Engineer: The site on elongation factor 1-beta from Archaeoglobus fulgidus mixes exposed hydrophobic side chains with acidic and basic ones. How can an antibody Fv cover the greasy parts while accommodating the charges?

The target is: MGSVMMKIRVMPSDVDVDLNEVLEKIKNIQMEGVEIRDSAIQPIAFGLKAIVLMAVMPDMEGIGDRYIEEIGKIEGVESVEIEDMELL

The starting Fv is: VH: QVQLVQSGAEVKKPGSSVKVSCKASGGTSRRYAISWVRQAPGQGLEYLGYIVPNKGTTNYNEKFKGRVTITADKSTSTAYMELSSLRSEDTAVYYCARQELFSGSIPSYRNVWGQGTMVTVSS VL: DVVMTQSPLSLPVTLGQPASISCRSSQSLLSKFGYNLLNWFQQRPGQSPRRLIYKVSNRDSGVPDRFSGSGSGTDFTLKISRVEAEDVGVYYCMQLGADPHTFGQGTKLEIK

Predicted structure:
């Protein structure tokens, strides 16, 4: 049974979104098998920052898409992008 | 296609102020920054600051210690840079540059520069 | 302020030969997860600057593939695999990971 690691970039809807609050809401998403291995709030440019996550989950069809969709529902999230994906 | 057009050349006396405009045409993104960069004759590029017009947030190079003010008028798609207490060493070409900040993916975070505005400070 | 130091400051090159420009930052530009906010600009004689490369190695639209960027942390390089006459100008690196944004001194590329 394999796992997938996903590097996920979460872009805020505005420069003044509190990304610490958004990150805490992401951490509170309850999806069985999904684990955030690491996270950071990183500057992008001109005061805009993004959240970058390293998340591990079961290699099962649809679980990554559901996780991305749940993150996208959080207030203040503009887009959620998979930057990299690796079978573990 | 985004194009930036700056106001014309200016000759100023020491101690006065100059206000340079930067008008954007085209462009559909609401999330962009306008930065200001200057270049003294024969010299390199020097960053002054930026504004994010959608929110009005600004950031300034502390070297200028409150002599620079950057503003924007969203209704006219125009940004302004005002430099006060002018000195002869402020003689330079002043550029504006527009950087799209978002959204997320291609195309390319478009980065466009104005044509430059020569400001000459002479006694 | 983060100081960006370019080398060389003057770069005479024979047409068709490679060119390499170094840019070093006074502190690491590497963020967690491997991001480096480092751009390269070209300023042709009499023209406004133009961005060539963003985030170390990503070419802007319309930039020829003979331009490439590399590096991480404190050391970055812009390479031109075969210099053409239109490449004459001054090249600047710029960091935007810290405020204020800062440029290197510029490297003047000339055809010898």
């Amino acid at each position: 049974m394999g796992s997938v690691m996903m590097k996920i970039r979460v872009m805020p809807s505005d420069v003044d979104v509190d990304l610490n609050e958004v990150l805490e809401k992401i951490k509170n998403i309850q999806m069985e098998g999904v684990e955030i291995r690491d996270s950071a709030i990183q500057p992008i440019a001109f005061g805009l920052k993004a959240i970058v996550l390293m998340a591990v989950m079961p290699d099962m069809e649809g679980i990554g898409d559901r996780y991305i969709e749940e993150i996208g529902k959080i207030e203040g999230v503009e887009s959620v992008e998979i930057e990299d994906m690796e079978l573990l | 296609q985004v194009q930036l057009v700056q106001s014309g050349a200016e000759v100023k006396k020491p101690g006065s102020s100059v206000k340079v405009s930067c008008k954007a045409s085209g462009g559909t993104s609401r999330r962009y920054a306008i930065s200001w960069v200057r270049q003294a004759p024969g010299q390199g590029l020097e960053y002054l600051g930026y504004i994010v017009p959608n929110k009005g947030t600004t950031n300034y190079n502390e070297k200028f210690k409150g002599r620079v003010t950057i503003t924007a008028d969203k209704s006219t798609s125009t940004a302004y840079m005002e430099l006060s207490s002018l000195r002869s060493e402020d003689t330079a070409v002043y550029y504006c540059a527009r950087q799209e900040l978002f959204s997320g993916s291609i195309p390319s975070y478009r980065n466009v520069w104005g044509q430059g505005t020569m400001v000459t400070v002479s006694s | 302020d983060v100081v960006m130091t370019q080398s060389p400051l003057s770069l005479p090159v024979t047409l068709g030969q490679p060119a390499s420009i170094s840019c070093r930052s006074s502190q690491s530009l590497l963020s967690k997860f491997g991001y480096n906010l480092l751009n390269w600009f070209q300023q042709r004689p009499g023209q406004s600057p133009r961005r060539l490369i963003y985030k170390v190695s990503n070419r802007d639209s319309g930039v020829p593939d003979r331009f490439s960027g590399s590096g991480s942390g404190t050391d970055f390089t812009l390479k031109i695999s075969r210099v053409e006459a239109e490449d004459v100008g001054v090249y600047y690196c710029m960091q935007l990971g810290a405020d204020p944004h800062t440029f290197g001194q510029g490297t003047k590329l000339e055809i010898k």

Analyst: The structures and the effects of swaps are computed, not measured. The starting design, our running best, has no reliable placement on the target. Numbering is sequential along each chain, not by an antibody scheme. Binder residues are labelled heavy-chain or light-chain; all others are the target's.

Engineer: Does the heavy-chain R31Y/F102L variant hold on to the target more tightly?

Analyst: Seemingly not; its predicted grip stays equally poor. CDR-H1 trades a charge for a ring and CDR-H3 loses a ring, but neither design settles into a pose whose contacts can be trusted. The start remains the running best.

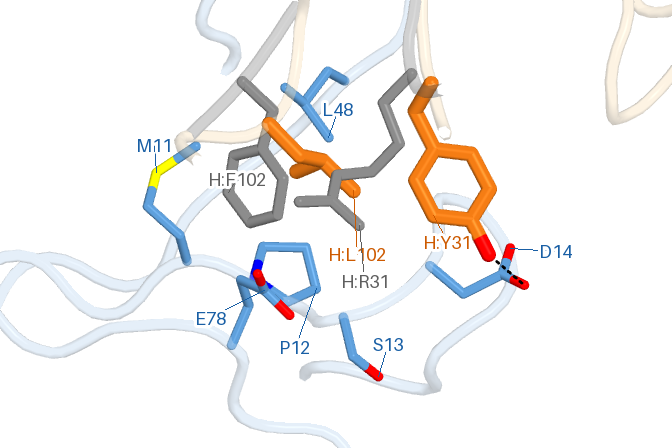
Heavy-chain R31Y/F102L, old side chains gray and new ones orange, with target residues including Pro12, Asp14 and Leu48 in blue. The close-ups each come from a single predicted structure, whose polar contacts are dashed; the text counts only contacts that most of the models share.

Engineer: How would light-chain S31M change the interaction?

Analyst: It is predicted to strengthen it, making this the running best. A pose emerges with the CDR-L1 methionine against target Pro43. Its longer, nonpolar side chain plausibly offers the proline ring a surface that serine cannot.

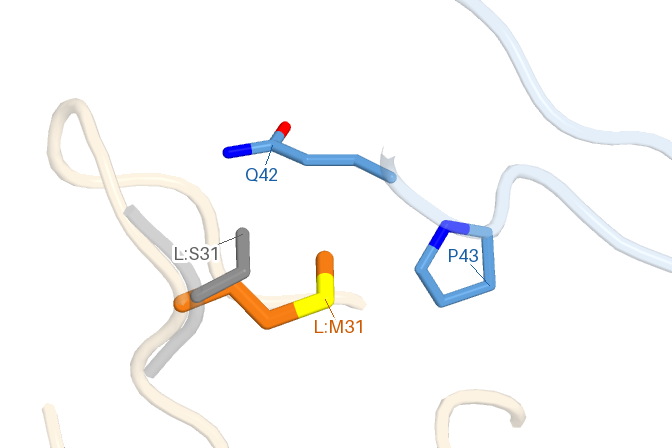
Light-chain S31M with target Gln42 and Pro43.

Engineer: On that background, does heavy-chain R31Y/F102L leave affinity unchanged?

Analyst: No, predicted affinity increases, and both swaps are kept. The arginine's hydrogen bond to the Ser13 backbone gives way to a tyrosine that bonds to Asp14 and lies against it and Val15. Leucine retains the phenylalanine's contacts with Pro12, Asp14 and Leu48, but not Val15. Heavy-chain Arg30 replaces heavy-chain Lys55 in pairing with Asp14. These swaps apparently help only once the binder has a settled pose.

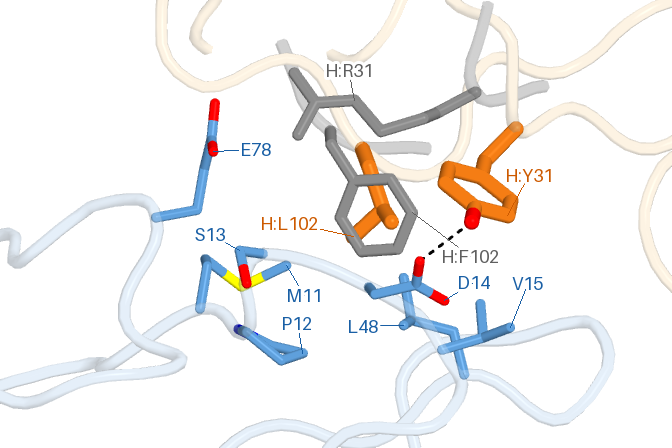
Heavy-chain R31Y/F102L with target Pro12, Asp14, Val15 and Leu48.

Engineer: Up, down or flat: how does heavy-chain Q99D with light-chain M31D affect binding?

Analyst: Down, as modelled, so neither is kept. The CDR-H3 aspartate touches Ala45, whereas glutamine touches Phe46. Light-chain Asp31 hydrogen-bonds to Gln42 but gives up methionine's packing against Pro43. Losing that nonpolar contact may be the cost, though this variant cannot separate the swaps.

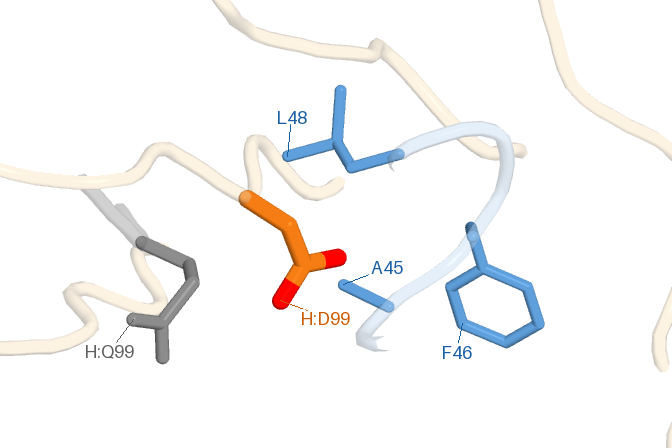
Heavy-chain Q99D with target Ala45, Phe46 and Leu48.

Engineer: Does heavy-chain Q99D with light-chain H101Y hold on more tightly?

Analyst: Seemingly yes, by the prediction, and it becomes the running best. Heavy-chain Asp99 touches Phe46 just as glutamine does. In CDR-L3, tyrosine preserves histidine's packing against Phe46 and adds a hydrogen bond to its backbone, probably through the hydroxyl's longer reach.

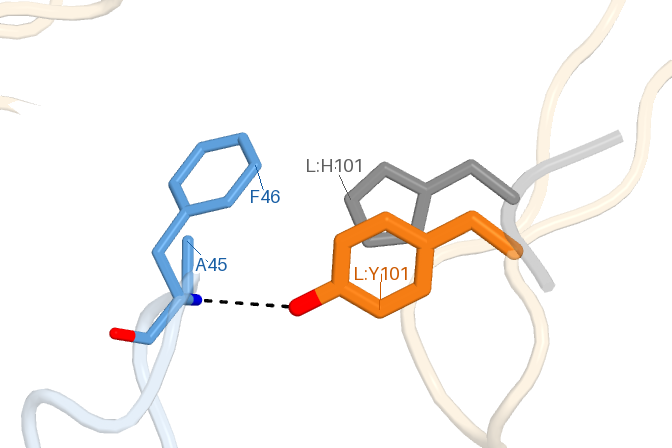
Light-chain H101Y with target Ala45 and Phe46.

Engineer: How would heavy-chain L101M/Y109F change the interaction?

Analyst: It likely wouldn't change predicted binding, and the running best stands. In CDR-H3, methionine adds Ile44 to leucine's contacts with Phe46 and Leu48. Phenylalanine merely rests against Arg9, losing tyrosine's hydrogen bond to it and the contact with Ile44. Gains and losses may cancel.

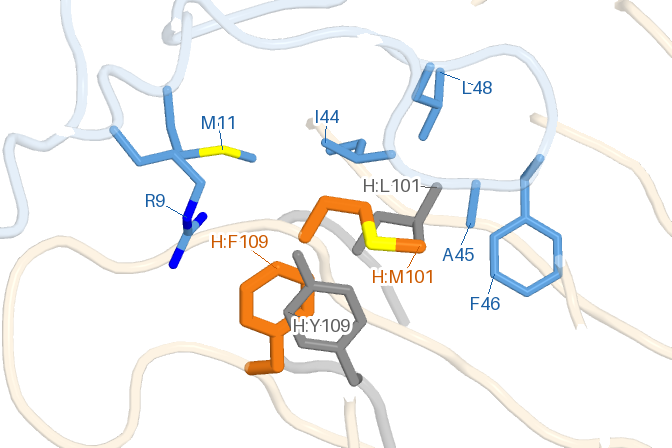
Heavy-chain L101M/Y109F with target Arg9, Ile44, Phe46 and Leu48.

Engineer: Does heavy-chain R30Y with light-chain K32N leave affinity intact?

Analyst: Yes, predicted affinity is about the same, and neither swap is adopted. In CDR-H1, arginine's salt bridge to Glu78 and bond to the Ser13 backbone give way to tyrosine packing and bonding at Asp14. In CDR-L1, asparagine loses lysine's salt bridge to Asp38, but touches Ala40 and keeps the backbone bond to Gln42. Neutral contacts seem able to compensate.

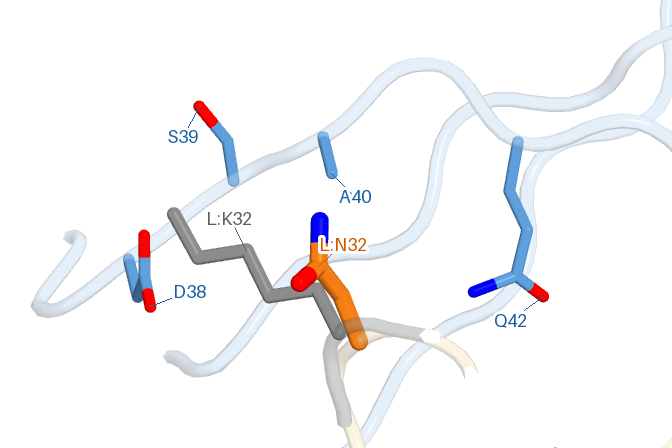
Light-chain K32N with target Asp38, Ala40 and Gln42.

Engineer: Up, down or flat for heavy-chain Y31S with light-chain Y35F?

Analyst: Down in the prediction, so both are dropped. Heavy-chain Tyr31 covers Val15 and Leu48 and bonds to the Phe46 backbone, while serine only grazes Ser13. In CDR-L1, phenylalanine cannot make tyrosine's hydrogen bond to Glu83, and the ring moves from Lys7, Val52 and Glu83 to Arg9, Gln42 and Ile44. Either change could be responsible.

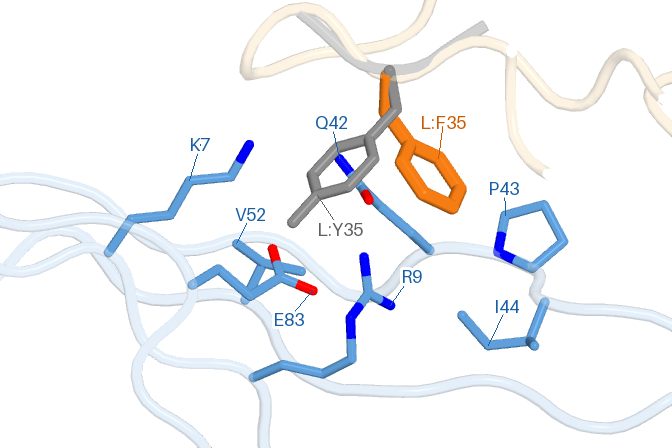
Light-chain Y35F with target Lys7, Arg9, Gln42, Ile44 and Glu83.

Engineer: Does heavy-chain P107W with light-chain K32L grip more tightly?

Analyst: Seemingly not; its modelled grip loosens, and the running best stays. The CDR-H3 tryptophan lies against Met11 and Glu81, where proline only brushes Ser79 and Glu81. Leucine keeps the backbone bond to Gln42 but cannot pair with Asp38. The added bulk may not repay that lost salt bridge, or removing proline may loosen the loop.

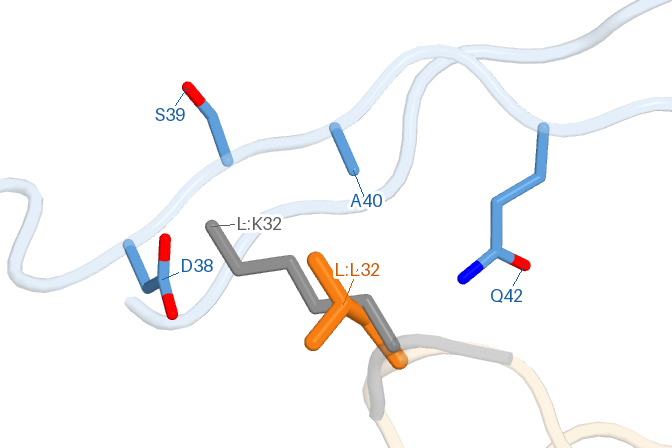
Light-chain K32L with target Asp38, Ala40 and Gln42.

Engineer: How would heavy-chain P53N with light-chain Y101H change the interaction?

Analyst: It is expected to weaken it slightly, so neither is kept. Neither proline nor asparagine at this CDR-H2 position makes lasting contact with the target. Histidine still touches Phe46 but loses the hydrogen bond to its backbone, which is the more direct candidate for the decline.

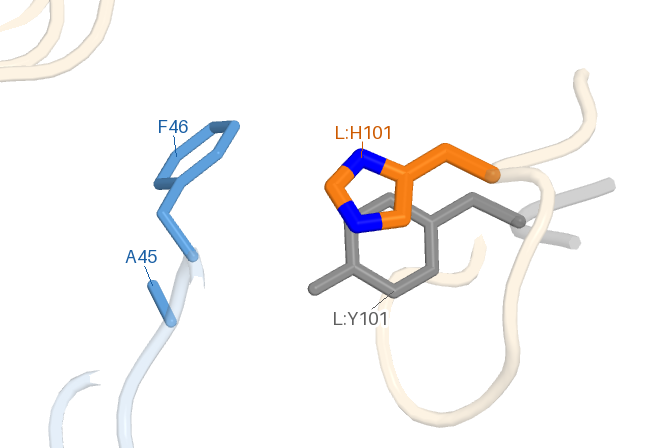
Light-chain Y101H with target Ala45 and Phe46.

Engineer: Does heavy-chain Y31F with light-chain K55V leave affinity intact?

Analyst: No, predicted affinity drops, and both are discarded. Without its hydroxyl, the ring loses the Phe46 backbone bond and leaves Leu48 to lie along Met11 through Val15. The CDR-L2 valine removes a positive charge near Arg9 but finds no stable contact. Any relief from repulsion is apparently outweighed.

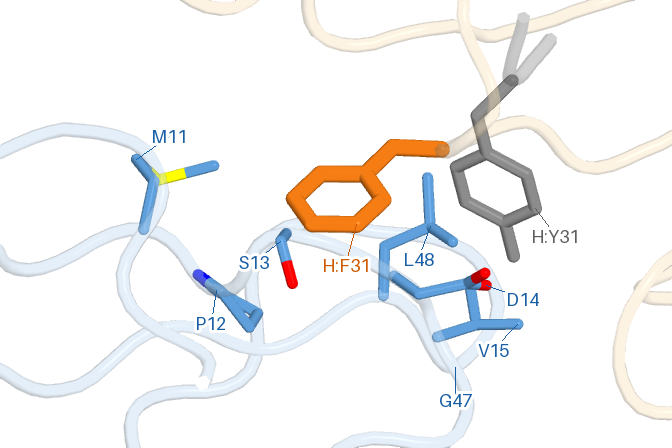
Heavy-chain Y31F with target Met11 through Val15 and Leu48.

Engineer: Up, down or flat for heavy-chain P107F with light-chain Y35K?

Analyst: Flat, as computed, leaving the running best in place. Phenylalanine reaches Arg9, Met11 and Ile44, which proline does not. Lysine exchanges tyrosine's contacts with Lys7, Val52 and Glu83 for a hydrogen bond to the Pro43 backbone. Packing gained in one loop may offset packing lost in the other.

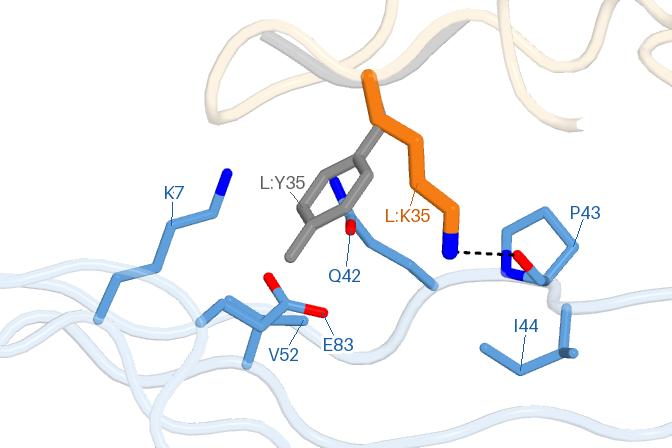
Light-chain Y35K with target Lys7, Pro43, Val52 and Glu83.

Engineer: Does heavy-chain N54Q/D99N hold on more tightly?

Analyst: Seemingly not; its predicted grip stays similar, and it is not carried forward. The CDR-H2 position has no persistent target contact with either amide. Heavy-chain Asn99 meets Phe46 as aspartate does, suggesting that this contact needs no negative charge.

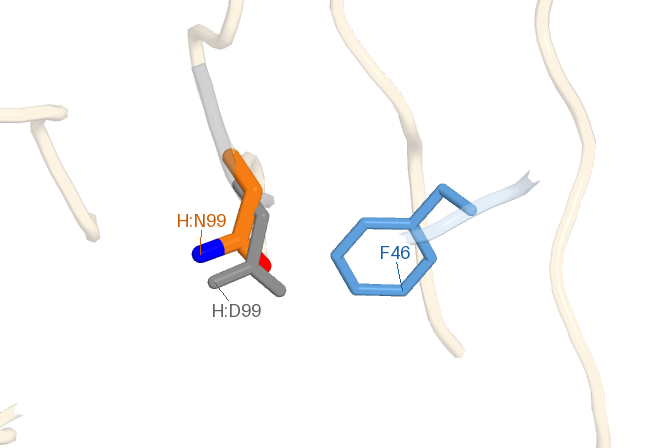
Heavy-chain D99N with target Phe46.

Engineer: How would light-chain Y101H alone change the interaction?

Analyst: It would weaken it, according to the prediction, so tyrosine stays. Histidine retains packing against Phe46 without bonding to its backbone, and light-chain Lys32 loses its backbone bond to Gln42. This isolates a preference for tyrosine, plausibly for its larger ring and longer reach.

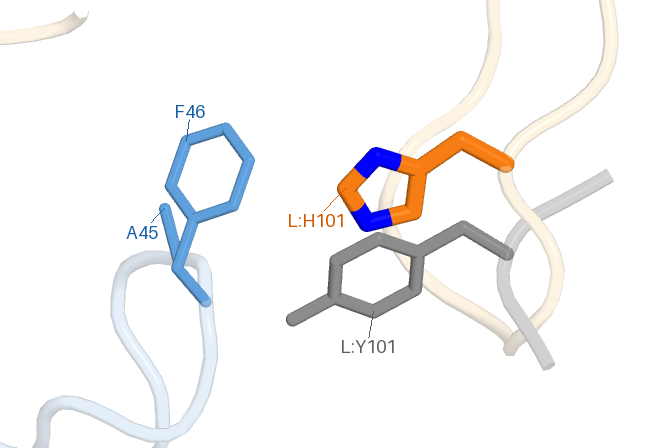
Light-chain Y101H with target Ala45 and Phe46.

Engineer: Does heavy-chain R30H leave affinity intact?

Analyst: No, computed affinity drops, and arginine is retained. Histidine only skims Asp14 and Val15, losing the Glu78 salt bridge and the Ser13 backbone bond. Shorter and mostly neutral, it seems to supply neither arginine's charged reach nor the substitute contacts that tyrosine makes here.

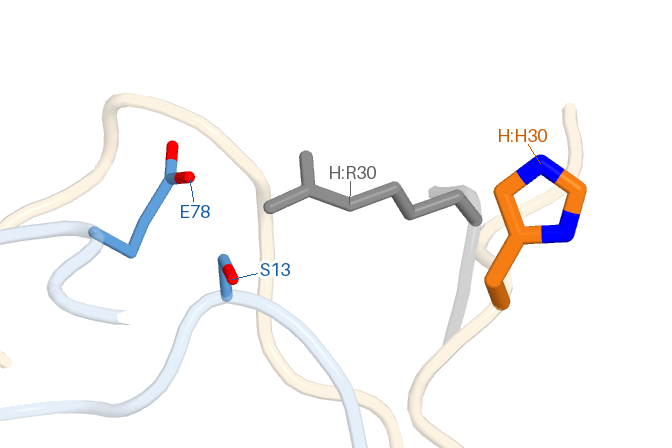
Heavy-chain R30H with target Ser13 and Glu78.

Engineer: Up, down or flat for heavy-chain L102A with light-chain Y35S?

Analyst: Up, as predicted, and this becomes the running best. Alanine gives up leucine's contact with Leu48. Serine trades tyrosine's packing and Glu83 bond for hydrogen bonds to Lys7 and Gln42. The binder also repositions, bringing heavy-chain Tyr31 onto Met11 and the heavy-chain Arg30 backbone into a bond with that of Val15. Smaller side chains may permit a better overall fit, but neither swap can take the credit alone.

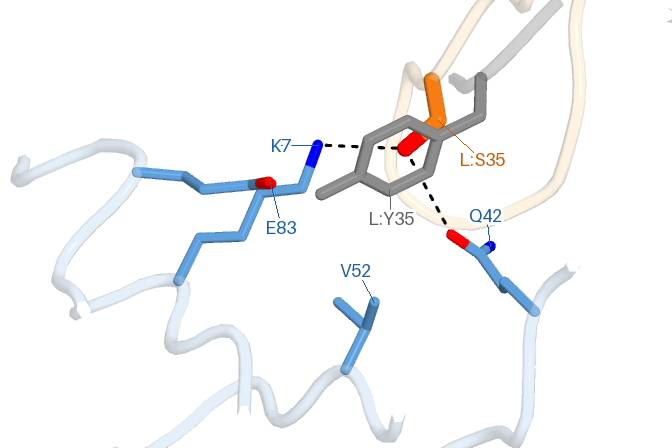
Light-chain Y35S with target Lys7, Gln42, Val52 and Glu83.

Engineer: Does heavy-chain A102F with light-chain Y101H hold on more tightly?

Analyst: Seemingly not; its predicted grip loosens greatly, and neither is kept. Unlike alanine, phenylalanine touches Pro12 through Val15 and Leu48, while histidine, like tyrosine, meets Phe46. But the binder moves, and heavy-chain Arg30 loses its Val15 backbone bond and heavy-chain Tyr31 its Met11 contact. The bulky ring may force a poorer fit, compounding the cost already seen for histidine.

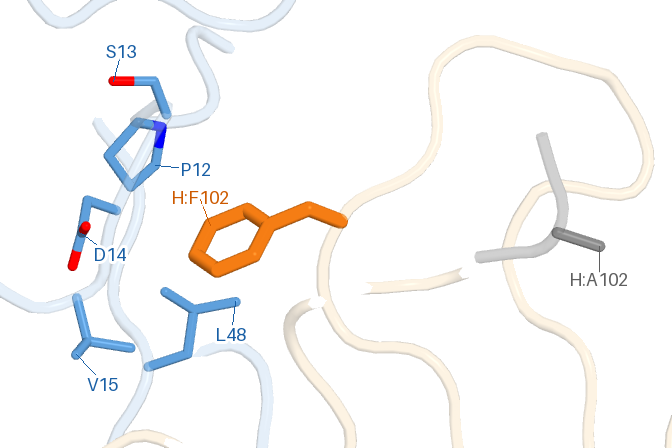
Heavy-chain A102F, the old binder laid onto the new pose, with target Pro12 through Val15 and Leu48.

Engineer: Which design is best overall?

Analyst: The one carrying heavy-chain R31Y/Q99D/F102A and light-chain S31M/Y35S/H101Y. It is predicted to bind far better than the start, with a confidently modelled interface.

Its sequence is: VH: QVQLVQSGAEVKKPGSSVKVSCKASGGTSRYYAISWVRQAPGQGLEYLGYIVPNKGTTNYNEKFKGRVTITADKSTSTAYMELSSLRSEDTAVYYCARDELASGSIPSYRNVWGQGTMVTVSS VL: DVVMTQSPLSLPVTLGQPASISCRSSQSLLMKFGSNLLNWFQQRPGQSPRRLIYKVSNRDSGVPDRFSGSGSGTDFTLKISRVEAEDVGVYYCMQLGADPYTFGQGTKLEIK

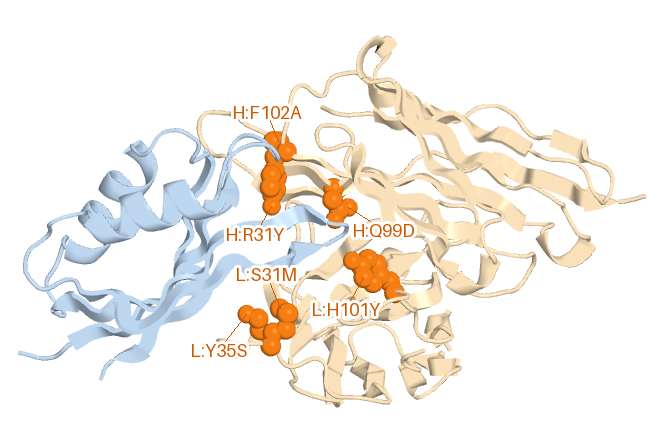
The whole final complex, target pale blue and binder pale orange, with side chains that differ from the start as orange spheres.

Engineer: What does this target want from a binder?

Analyst: The predictions favor enclosing target Phe46 in a largely aromatic and nonpolar pocket, including heavy-chain Ala33, Tyr47 and Tyr50 and light-chain Met94, Leu96 and Tyr101. They also favor nonpolar light-chain Met31 against Pro43. Heavy-chain Tyr31 spans Met11, Val15 and Leu48 while bonding to the Lys49 backbone, a role suited to a ring with a hydroxyl.

Around that core, they favor polar partners: heavy-chain Arg30 for Asp14, light-chain Lys32 for Asp38, light-chain Lys55 for Glu83, and small light-chain Ser35 for Lys7 and Gln42, accompanied by small heavy-chain Ala102. Single swaps support light-chain Met31, light-chain Tyr101 and heavy-chain Arg30; the rest depends on paired swaps or modelled contacts.

The predictions disfavor histidine at light-chain 101 or heavy-chain 30. Less certainly, they argue against aspartate at light-chain 31, stripping heavy-chain Tyr31 of its ring or hydroxyl, and restoring bulk at heavy-chain 102, where extra local contact may come at the expense of the overall fit.